Client: The target is a site-specific integrase from Vibrio, and I have two sequences to start from.
Target sequence: NSLCHYRIMEEGLLQRQQHHASHIPLVDIFHVSINTCMRVSEITKLRWDDFNSSSATLVVRNRKNPRHKFGNNTTIPLDKETKDIISRQPRVNDLIFPVDARSITAAWQRVAKAKGIQDLRYHDLRAEGACRLFEKGLDVVQISKITGHRDINVLNNIYLRLGVEAMHNR
Starting binder, a 75-residue minibinder: GLSIFMRMSRATRRRIMRAIRRMLRILDEEEEELEQEGSEDAEEIIWRIERADDELFAILVFLMFIERRERRQQQ

Backbone model:
């Protein structure tokens, strides 16, 4: 059961975080990843200037389409948990999480191996997060803003053709 | 447009979901390498990768919905 695996991974990340000299806030990064559906490369590029705690928003810088960089940034809403996690990070760098993304994914893989969990990559958190948001009742427009999908019509056309209405009955 | 995914066997759906997860991982890794290169050619390829990623991601999330809905209905 993949949902049970995420609980096991969280516990393993906590243990590694507590005993590893690097002091990477792995559990905090895991929760931000799954709550916001951001790629690990996006998380490690977040800047304090892009975080607004009073409005509970975060600007995620979008580098898609290098010829049309105007309007590439996406502002996403943060739930209370994610806002609190970001707010408590040390302000010792312009970046909120000044960690190499490869260090995070390497730590993930080591924990997965130690726990005997196969075929569960850090990248899978993005889809799990999106599925959890749908289960909470967010619609495709709300989720597309969070996931950074620039063209709502791509997602909307796919989901309208595929019929996702049952997921809103929570 | 739903019929093919709704008629798909559970085993086939799970195989497709695993394949999509692998493709998304590869695309994201390749995007990261191209970003470090930084050329205009690399940026053009990144844009195409991100479009493909968006479409695969939407399909994956939809297939996850089908799987979870079927599990819930069988209980």
């Amino acid at each position: 059961n993949s949902l049970c695996h995420y609980r096991i991974m969280e516990e393993g990340l906590l243990q590694r975080q507590q005993h590893h000299a690097s002091h990477i806030p792995l559990v905090d990064i895991f929760h931000v990843s799954i709550n916001t559906c951001m790629r690990v490369s996006e998380i490690t590029k977040l800047r304090w200037d892009d975080f607004n705690s009073s409005s509970a928003t975060l600007v995620v810088r979008n580098r898609k389409n290098p010829r049309h960089k105007f309007g590439n940034n996406t502002t996403i809403p943060l739930d209370k948990e994610t806002k609190d996690i970001i707010s408590r990070q040390p302000r010792v760098n312009d970046l909120i999480f000044p960690v190499d993304a490869r260090s995070i994914t390497a730590a993930w893989q080591r924990v997965a191996k130690a726990k005997g969990i196969q075929d569960l990559r850090y990248h899978d958190l993005r889809a799990e997060g999106a599925c959890r948001l749908f289960e909470k009742g967010l619609d495709v427009v709300q989720i597309s803003k969070i996931t950074g999908h620039r063209d709502i019509n791509v997602l909307n056309n796919i989901y309208l053709r595929l019929g996702v209405e049952a997921m809103h009955n929570r | 447009g739903l019929s093919i995914f709704m008629r798909m066997s559970r085993a086939t759906r799970r195989r497709i979901m695993r394949a999509i997860r692998r493709m998304l991982r590869i695309l994201d890794e390749e995007e990261e390498e191209l970003e470090q290169e930084g050329s205009e050619d690399a940026e053009e390829i990144i844009w195409r990768i991100e479009r493909a990623d968006d479409e695969l991601f939407a399909i994956l999330v939809f297939l996850m919905f089908i799987e979870r809905r079927e599990r819930r209905q069988q209980q």
Every structure and every verdict here comes from a prediction model's computation, with nothing measured in the lab. The first candidate is Phe57His/Arg68Lys, both on the binder's helix 3. What do those residues do in the parent?

Consultant: The binder's Phe57 lies against the target's Arg126, Ala127, Ala130, Thr147 and His149. Its Arg68 forms salt bridges with Glu128 and Glu135 and also rests on Cys131. With both mutations, computed binding goes down by a large margin, so the parent stays unchanged. His57 touches only Arg126 and hydrogen-bonds to the backbone of Ala127, while Lys68 keeps Glu135 but loses the Glu128 salt bridge. A likely reason is that the smaller, more polar histidine fills the site poorly, though the two mutations can't be separated and the whole pose shifts.

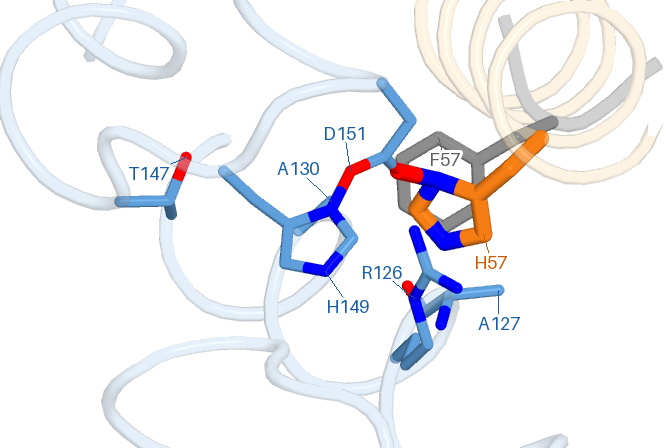
Phe57His on the binder, old side chain gray and new one orange, with the target's Arg126, Ala127, Ala130, Thr147, His149 and Asp151 in blue. These views use one predicted model apiece and draw its polar contacts as dashes; the discussion ignores those that don't recur across predictions.

Client: Next is Leu24Phe/Glu32Met/Asp54Asn. In the parent, Leu24 on helix 2 leans on the target's His123, Glu32 on the same helix only grazes Ser41, and Asp54 on helix 3 sits against His149. How does it fare?

Consultant: It is disfavored by the calculation, and the parent is kept. Phe24 still meets His123, Asn54 still meets His149, and Met32 now grazes Arg102 instead. The binder's Arg68 also comes near the target's Arg132, a like charge. These contacts don't clearly explain the drop.

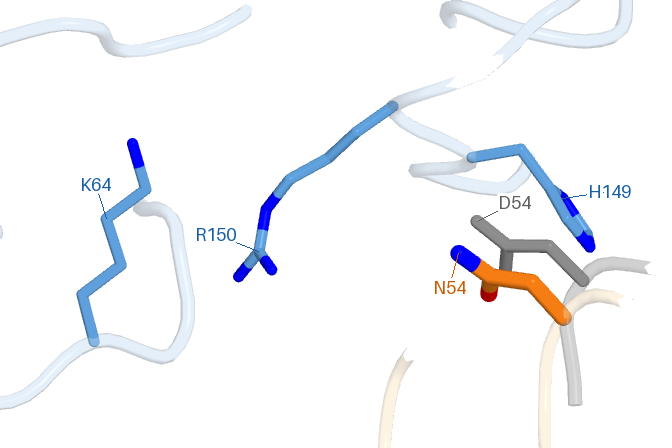
Asp54Asn on the binder, with the target's Lys64, His149 and Arg150.

Client: Then a single mutation, Arg68His. That takes away the arginine that pairs with the target's Glu128 and Glu135 and covers Cys131. What happens?

Consultant: This candidate is predicted to bind far worse, and because it stands alone, the loss belongs to Arg68His itself. The model no longer places the complex with confidence, so no new contacts can be read. The probable cause is charge: histidine is shorter and mostly neutral, a weak partner for two glutamates.

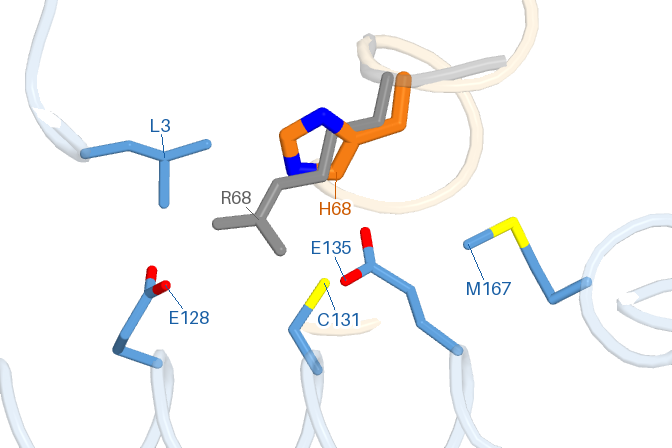
Arg68His, laid onto the earlier design's pose, with the target's Leu3, Glu128, Cys131, Glu135 and Met167.

Client: Glu35Ile/Glu50Phe now. Glu35, on helix 2, has no steady contact with the target. Glu50, on helix 3, lies on Lys64 and forms a salt bridge with Arg150. Is giving up that charge costly?

Consultant: Not by this calculation: the candidate is superior by the score, and both mutations enter the parent. Phe50 gives up the Arg150 salt bridge but now covers the target's Lys64, Asn65 and Pro66, and Ile35 brushes Lys64. An aromatic ring probably suits the surface around Pro66 better than a carboxylate does, although Glu35Ile may contribute too.

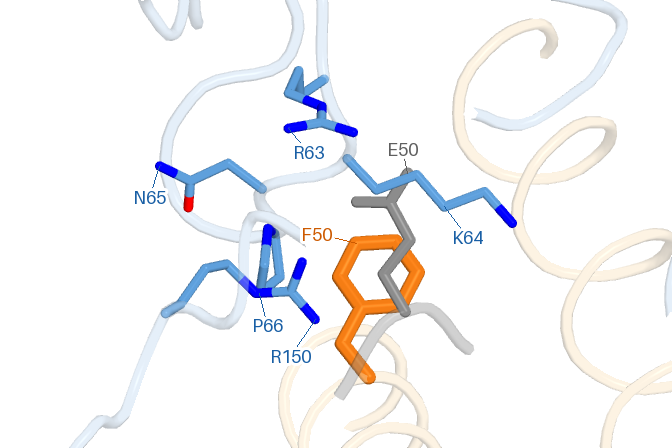
Glu50Phe on the binder, with the target's Arg63, Lys64, Asn65, Pro66 and Arg150.

Client: On that new parent comes Arg25Trp, alone, on helix 2. Arg25 has salt bridges with the target's Asp119 and Asp124, a hydrogen bond to the backbone of Asp119, and contact with Arg121 and His123. Can tryptophan replace all that?

Consultant: Computed binding goes up, and Trp25 is carried forward. It lies against Arg121 and Asp124 and hydrogen-bonds to Asp124. Nearby, the binder's Arg21 takes up a salt bridge with Asp124 and a hydrogen bond to the backbone of Asp119, while Met6 loses Glu165 and Asp28 loses its hydrogen bond to His123. The gain plausibly comes from swapping a positive charge beside the target's Arg121 for a broad aromatic surface.

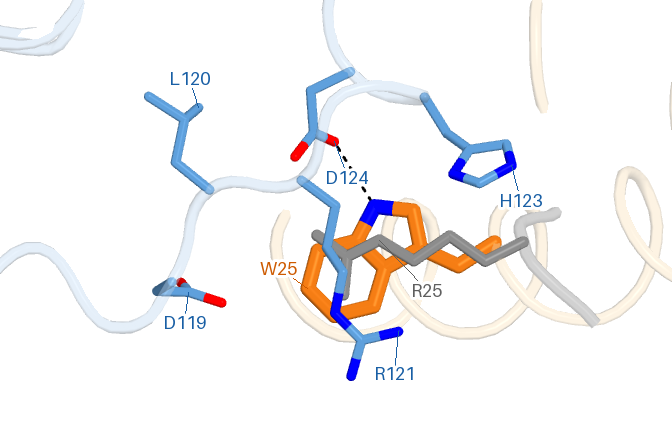
Arg25Trp on the binder, with the target's Asp119, Leu120, Arg121, His123 and Asp124.

Client: Leu2Phe/Ala58Pro is next. Leu2, on helix 1, rests on the target's Leu162. Ala58, on helix 3, sits against Ile158 and Tyr159, and its backbone hydrogen-bonds to Tyr159. What does the model make of the pair?

Consultant: It is strongly disfavored by the calculation, and the parent is untouched. Neither new residue can be placed reliably, so there are no contacts to compare. Proline tends to disrupt the middle of a helix, which may be the main problem, but the pair doesn't isolate it from Leu2Phe.

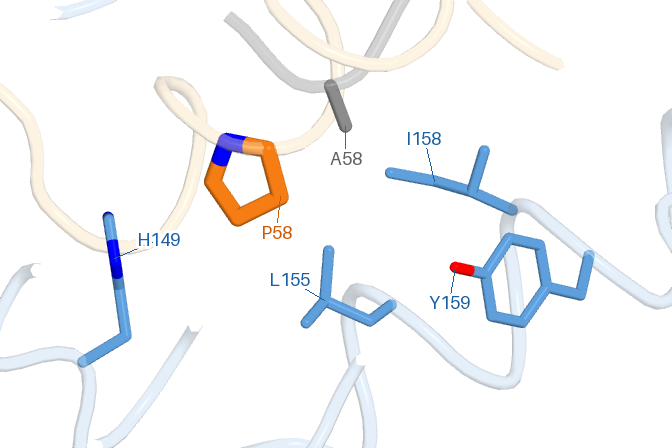
Ala58Pro on the binder, with the target's His149, Leu155, Ile158 and Tyr159.

Client: Now three on helix 3: Trp47Pro/Phe50Trp/Phe65Val. Trp47 touches the target's Pro66 and Arg67. Phe50 touches Lys64, Pro66 and Arg150, with a backbone hydrogen bond to Arg150. Phe65 touches Phe134, Glu135, Ala166 and Met167. Do the changes help?

Consultant: Together they are predicted to bind better, and all three join the parent. Pro47 meets Pro66 and Lys69, Trp50 covers Lys64, Asn65 and Pro66, and Val65 reaches Phe134 and Leu162. The pose shifts, and the binder's Asp54 gains a hydrogen bond to His149, while some lighter contacts of Glu32, Ile35 and Glu55 disappear. Trp50 keeps an aromatic ring at Pro66, which may help, but no single mutation can claim the gain.

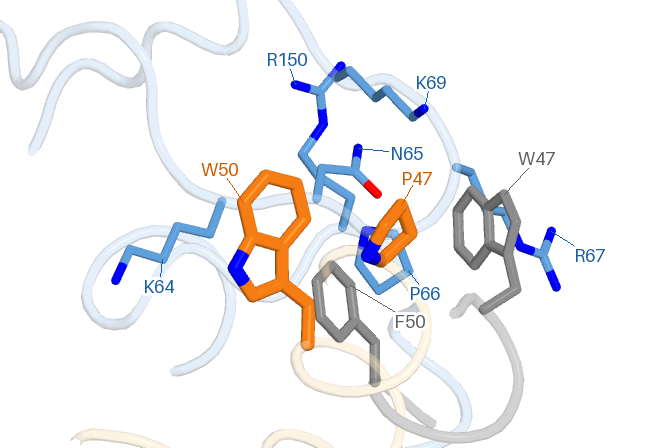
Phe50Trp and Trp47Pro on the binder, with the target's Lys64, Asn65, Pro66, Arg67, Lys69 and Arg150.

Client: Against that parent, Ser3Asp/Met6Tyr/Asp28His. Ser3 and Met6 are on helix 1, the first grazing the target's Arg161 and the second resting on Glu165. Asp28, on helix 2, sits against His123. Where does this land?

Consultant: Level with the parent, which therefore stays. Asp3 and Tyr6 have no steady contact with the target, and His28 still meets His123. The helix 1 contacts are apparently worth little, or their loss is offset elsewhere.

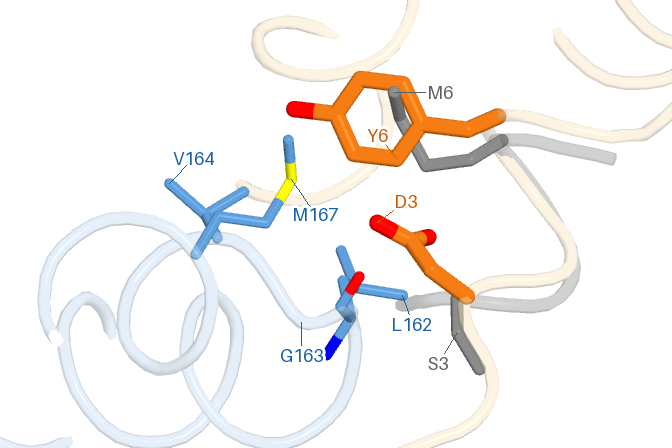
Met6Tyr and Ser3Asp, with the old binder laid onto the new pose, and the target's Leu162, Gly163, Val164 and Met167.

Client: And Glu31Thr/Val61Leu? Glu31 on helix 2 has a salt bridge with the target's Lys64, and Val61 on helix 3 sits on Ala127 and Ala130.

Consultant: The score barely distinguishes it from the parent, so nothing is adopted. Thr31 still touches Lys64 but without the salt bridge, and Leu61 moves to Ala130 and Cys131. Elsewhere, the binder's Asp28 gains a salt bridge with Arg39 and Trp25 reaches His123. Exchanging valine for leucine keeps the side chain greasy, which probably explains why position 61 tolerates it.

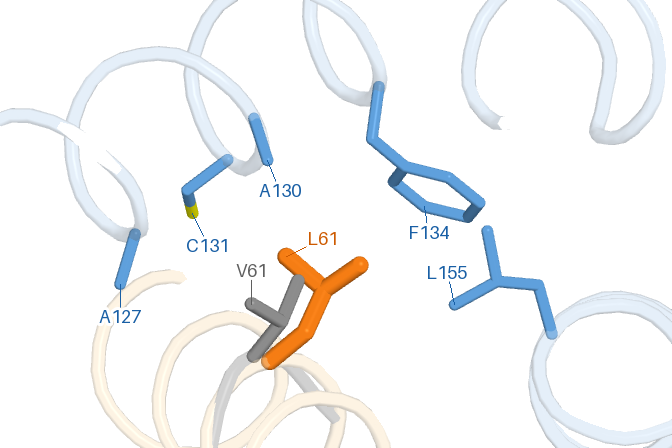
Val61Leu on the binder, with the target's Ala127, Ala130, Cys131, Phe134 and Leu155.

Client: Arg21Lys/Phe57Met follows. Arg21, on helix 2, has salt bridges with the target's Asp119 and Asp124 and a hydrogen bond to the backbone of Asp119. Phe57 still fills the site lined by Arg126, Ala127, Ala130, Thr147 and His149. Are these gentle swaps tolerated?

Consultant: They are inferior by the score, so Arg21 and Phe57 remain. Lys21 keeps Asp124 and the backbone hydrogen bond but loses the Asp119 salt bridge. Met57 touches only Arg126 and Ala127, and Asp54 loses its hydrogen bond to His149. The reduced contact at 57 suggests that methionine is no substitute for the ring, though Arg21Lys may share the blame.

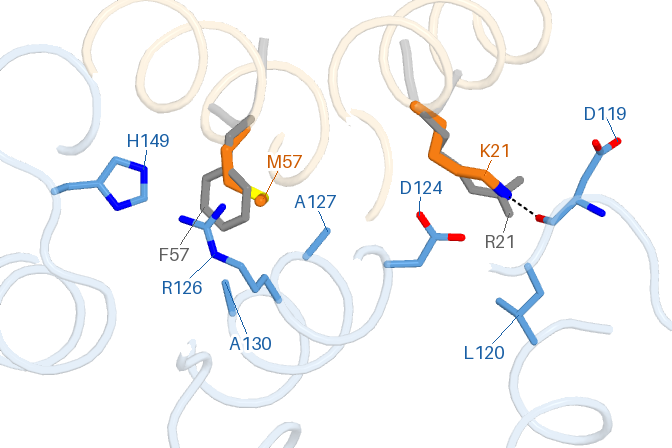
Phe57Met and Arg21Lys on the binder, with the target's Asp119, Leu120, Asp124, Arg126, Ala127, Ala130 and His149.

Client: Glu29Leu/Leu60Ile/Gln73Trp, then. Glu29 on helix 2 has a salt bridge with the target's Arg121, Leu60 on helix 3 rests on Ala127, and Gln73, near the end of that helix, has no steady contact.

Consultant: Computed binding falls steeply, and the parent holds. Leu29 and Trp73 make no steady contact, and Ile60 only skims Ala127. Trp25 swings toward His123, losing Asp119 and Asp124. Removing the negative charge opposite Arg121 is a reasonable suspect, but the three mutations are not separated.

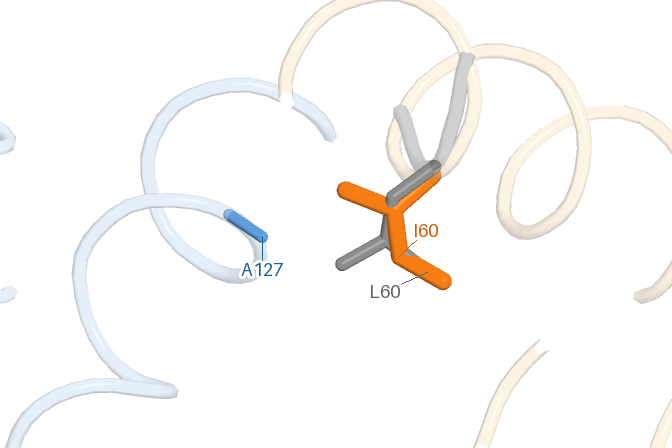
Leu60Ile on the binder, with the target's Ala127.

Client: How about Asp28Phe/Glu31Asp/Pro47Glu? In the parent, Asp28 meets the target's His123, Glu31 pairs with Lys64, and Pro47 lies on Pro66 and Lys69.

Consultant: It is predicted to bind worse and is set aside. Yet Phe28 still meets His123, Asp31 keeps its salt bridge with Lys64, and Glu47 touches Pro66 while gaining a salt bridge with Arg67. The contacts don't explain the loss.

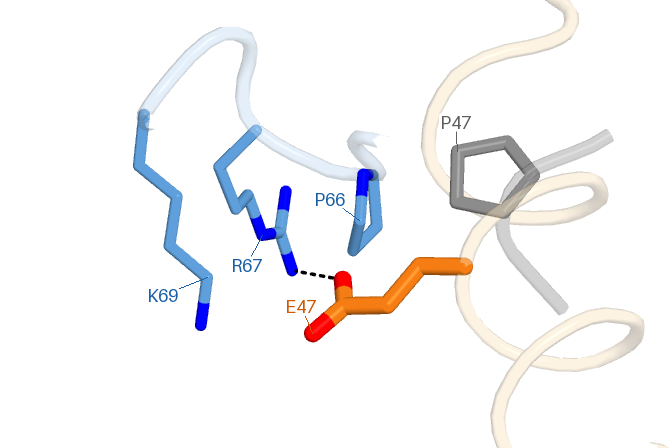
Pro47Glu on the binder, with the target's Pro66, Arg67 and Lys69.

Client: Next, Phe57Asp/Arg71Glu. Arg71, late in helix 3, merely grazes the target's Asn1. Could an aspartate at 57 use Arg126 instead?

Consultant: It does form a salt bridge with Arg126, but the candidate is heavily disfavored by the calculation, and the parent stands. Asp57 loses Ala127, Ala130, Thr147 and His149, Glu71 touches nothing steadily, and the salt bridges from Arg21 and Arg22 to Asp119 vanish. One new charge pair probably can't repay the lost nonpolar contact at 57.

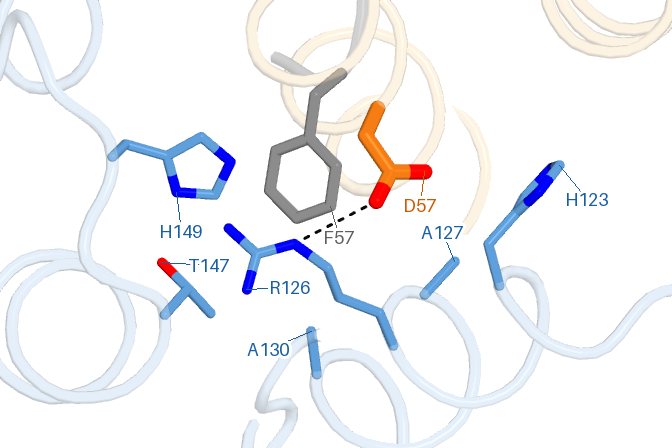
Phe57Asp on the binder, with the target's His123, Arg126, Ala127, Ala130, Thr147 and His149.

Client: Met6Ile/Asp28Val puts two nonpolar side chains where Met6 meets the target's Glu165 and Asp28 meets His123. Any effect?

Consultant: Essentially none, so the parent is retained. Ile6 loses Glu165, and Val28 still touches His123. As with Met6Tyr, losing the Glu165 contact shows no net cost, perhaps because that contact adds little.

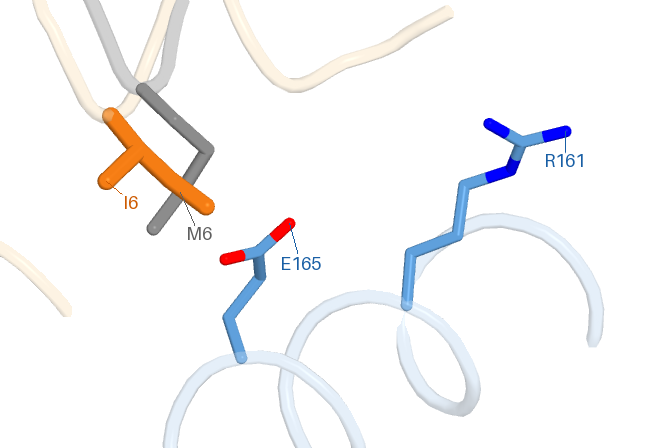
Met6Ile on the binder, with the target's Arg161 and Glu165.

Client: And Trp25Gln/Phe57Tyr? Trp25 touches the target's Asp119, Arg121 and Asp124, with a hydrogen bond to Asp124, and Phe57 is in its usual site.

Consultant: The result is much worse by the score, and neither mutation is kept. Gln25 touches only Arg121. Tyr57 retains Arg126, Ala127, Thr147 and His149 and hydrogen-bonds to the backbone of Arg126, but loses Ala130. The salt bridges of Arg22 with Asp119 and Glu29 with Arg121 also go. Since Tyr57 keeps most of its contacts, the loss of the broad ring at 25 may weigh more, but that is only an inference.

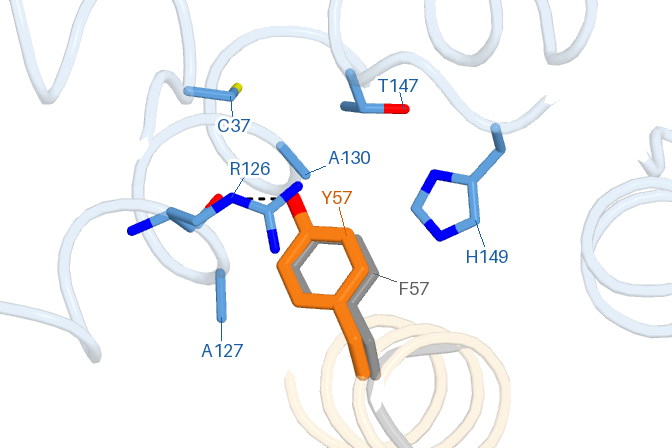
Phe57Tyr on the binder, with the target's Cys37, Arg126, Ala127, Ala130, Thr147 and His149.

Client: So which design stands as the overall best?

Consultant: The parent carrying Arg25Trp, Glu35Ile, Trp47Pro, Glu50Trp and Phe65Val, which is predicted to bind far better than the starting binder.
Final binder sequence: GLSIFMRMSRATRRRIMRAIRRMLWILDEEEEELIQEGSEDAEEIIPRIWRADDELFAILVFLMVIERRERRQQQ

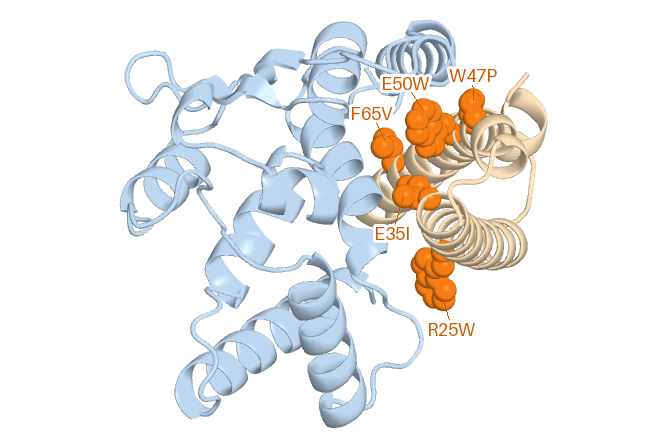
The whole final complex, target pale blue and binder pale orange, with side chains that differ from the start as orange spheres.

Client: What does this target want from a binder?

Consultant: The predictions favor phenylalanine at 57, against the target's Arg126, Ala127, Ala130, Thr147 and His149. Histidine, methionine, aspartate and tyrosine all appear in losing candidates there, though always with a partner mutation. They also favor arginine at 68, facing Glu128 and Glu135; histidine alone is costly.

At 25, tryptophan beats arginine in a clean comparison beside Arg121 and Asp124, and glutamine appears only in a losing pair. At 50, an aromatic residue over Lys64, Asn65 and Pro66 looks better than glutamate, with some doubt because other mutations came along. Keeping Arg21 near Asp119 and Asp124, and Glu29 opposite Arg121, seems prudent, as does avoiding proline at 58, but none of these was tested alone.

Positions 6 and 28 look more forgiving: the candidates with Met6Tyr/Asp28His and Met6Ile/Asp28Val hold level, though one containing Asp28Phe does not. Position 61 accepts valine or leucine. The broad lesson is to put aromatic surface at 25, 50 and 57, match charge at 68, and not expect a single new salt bridge to make up for lost nonpolar contact.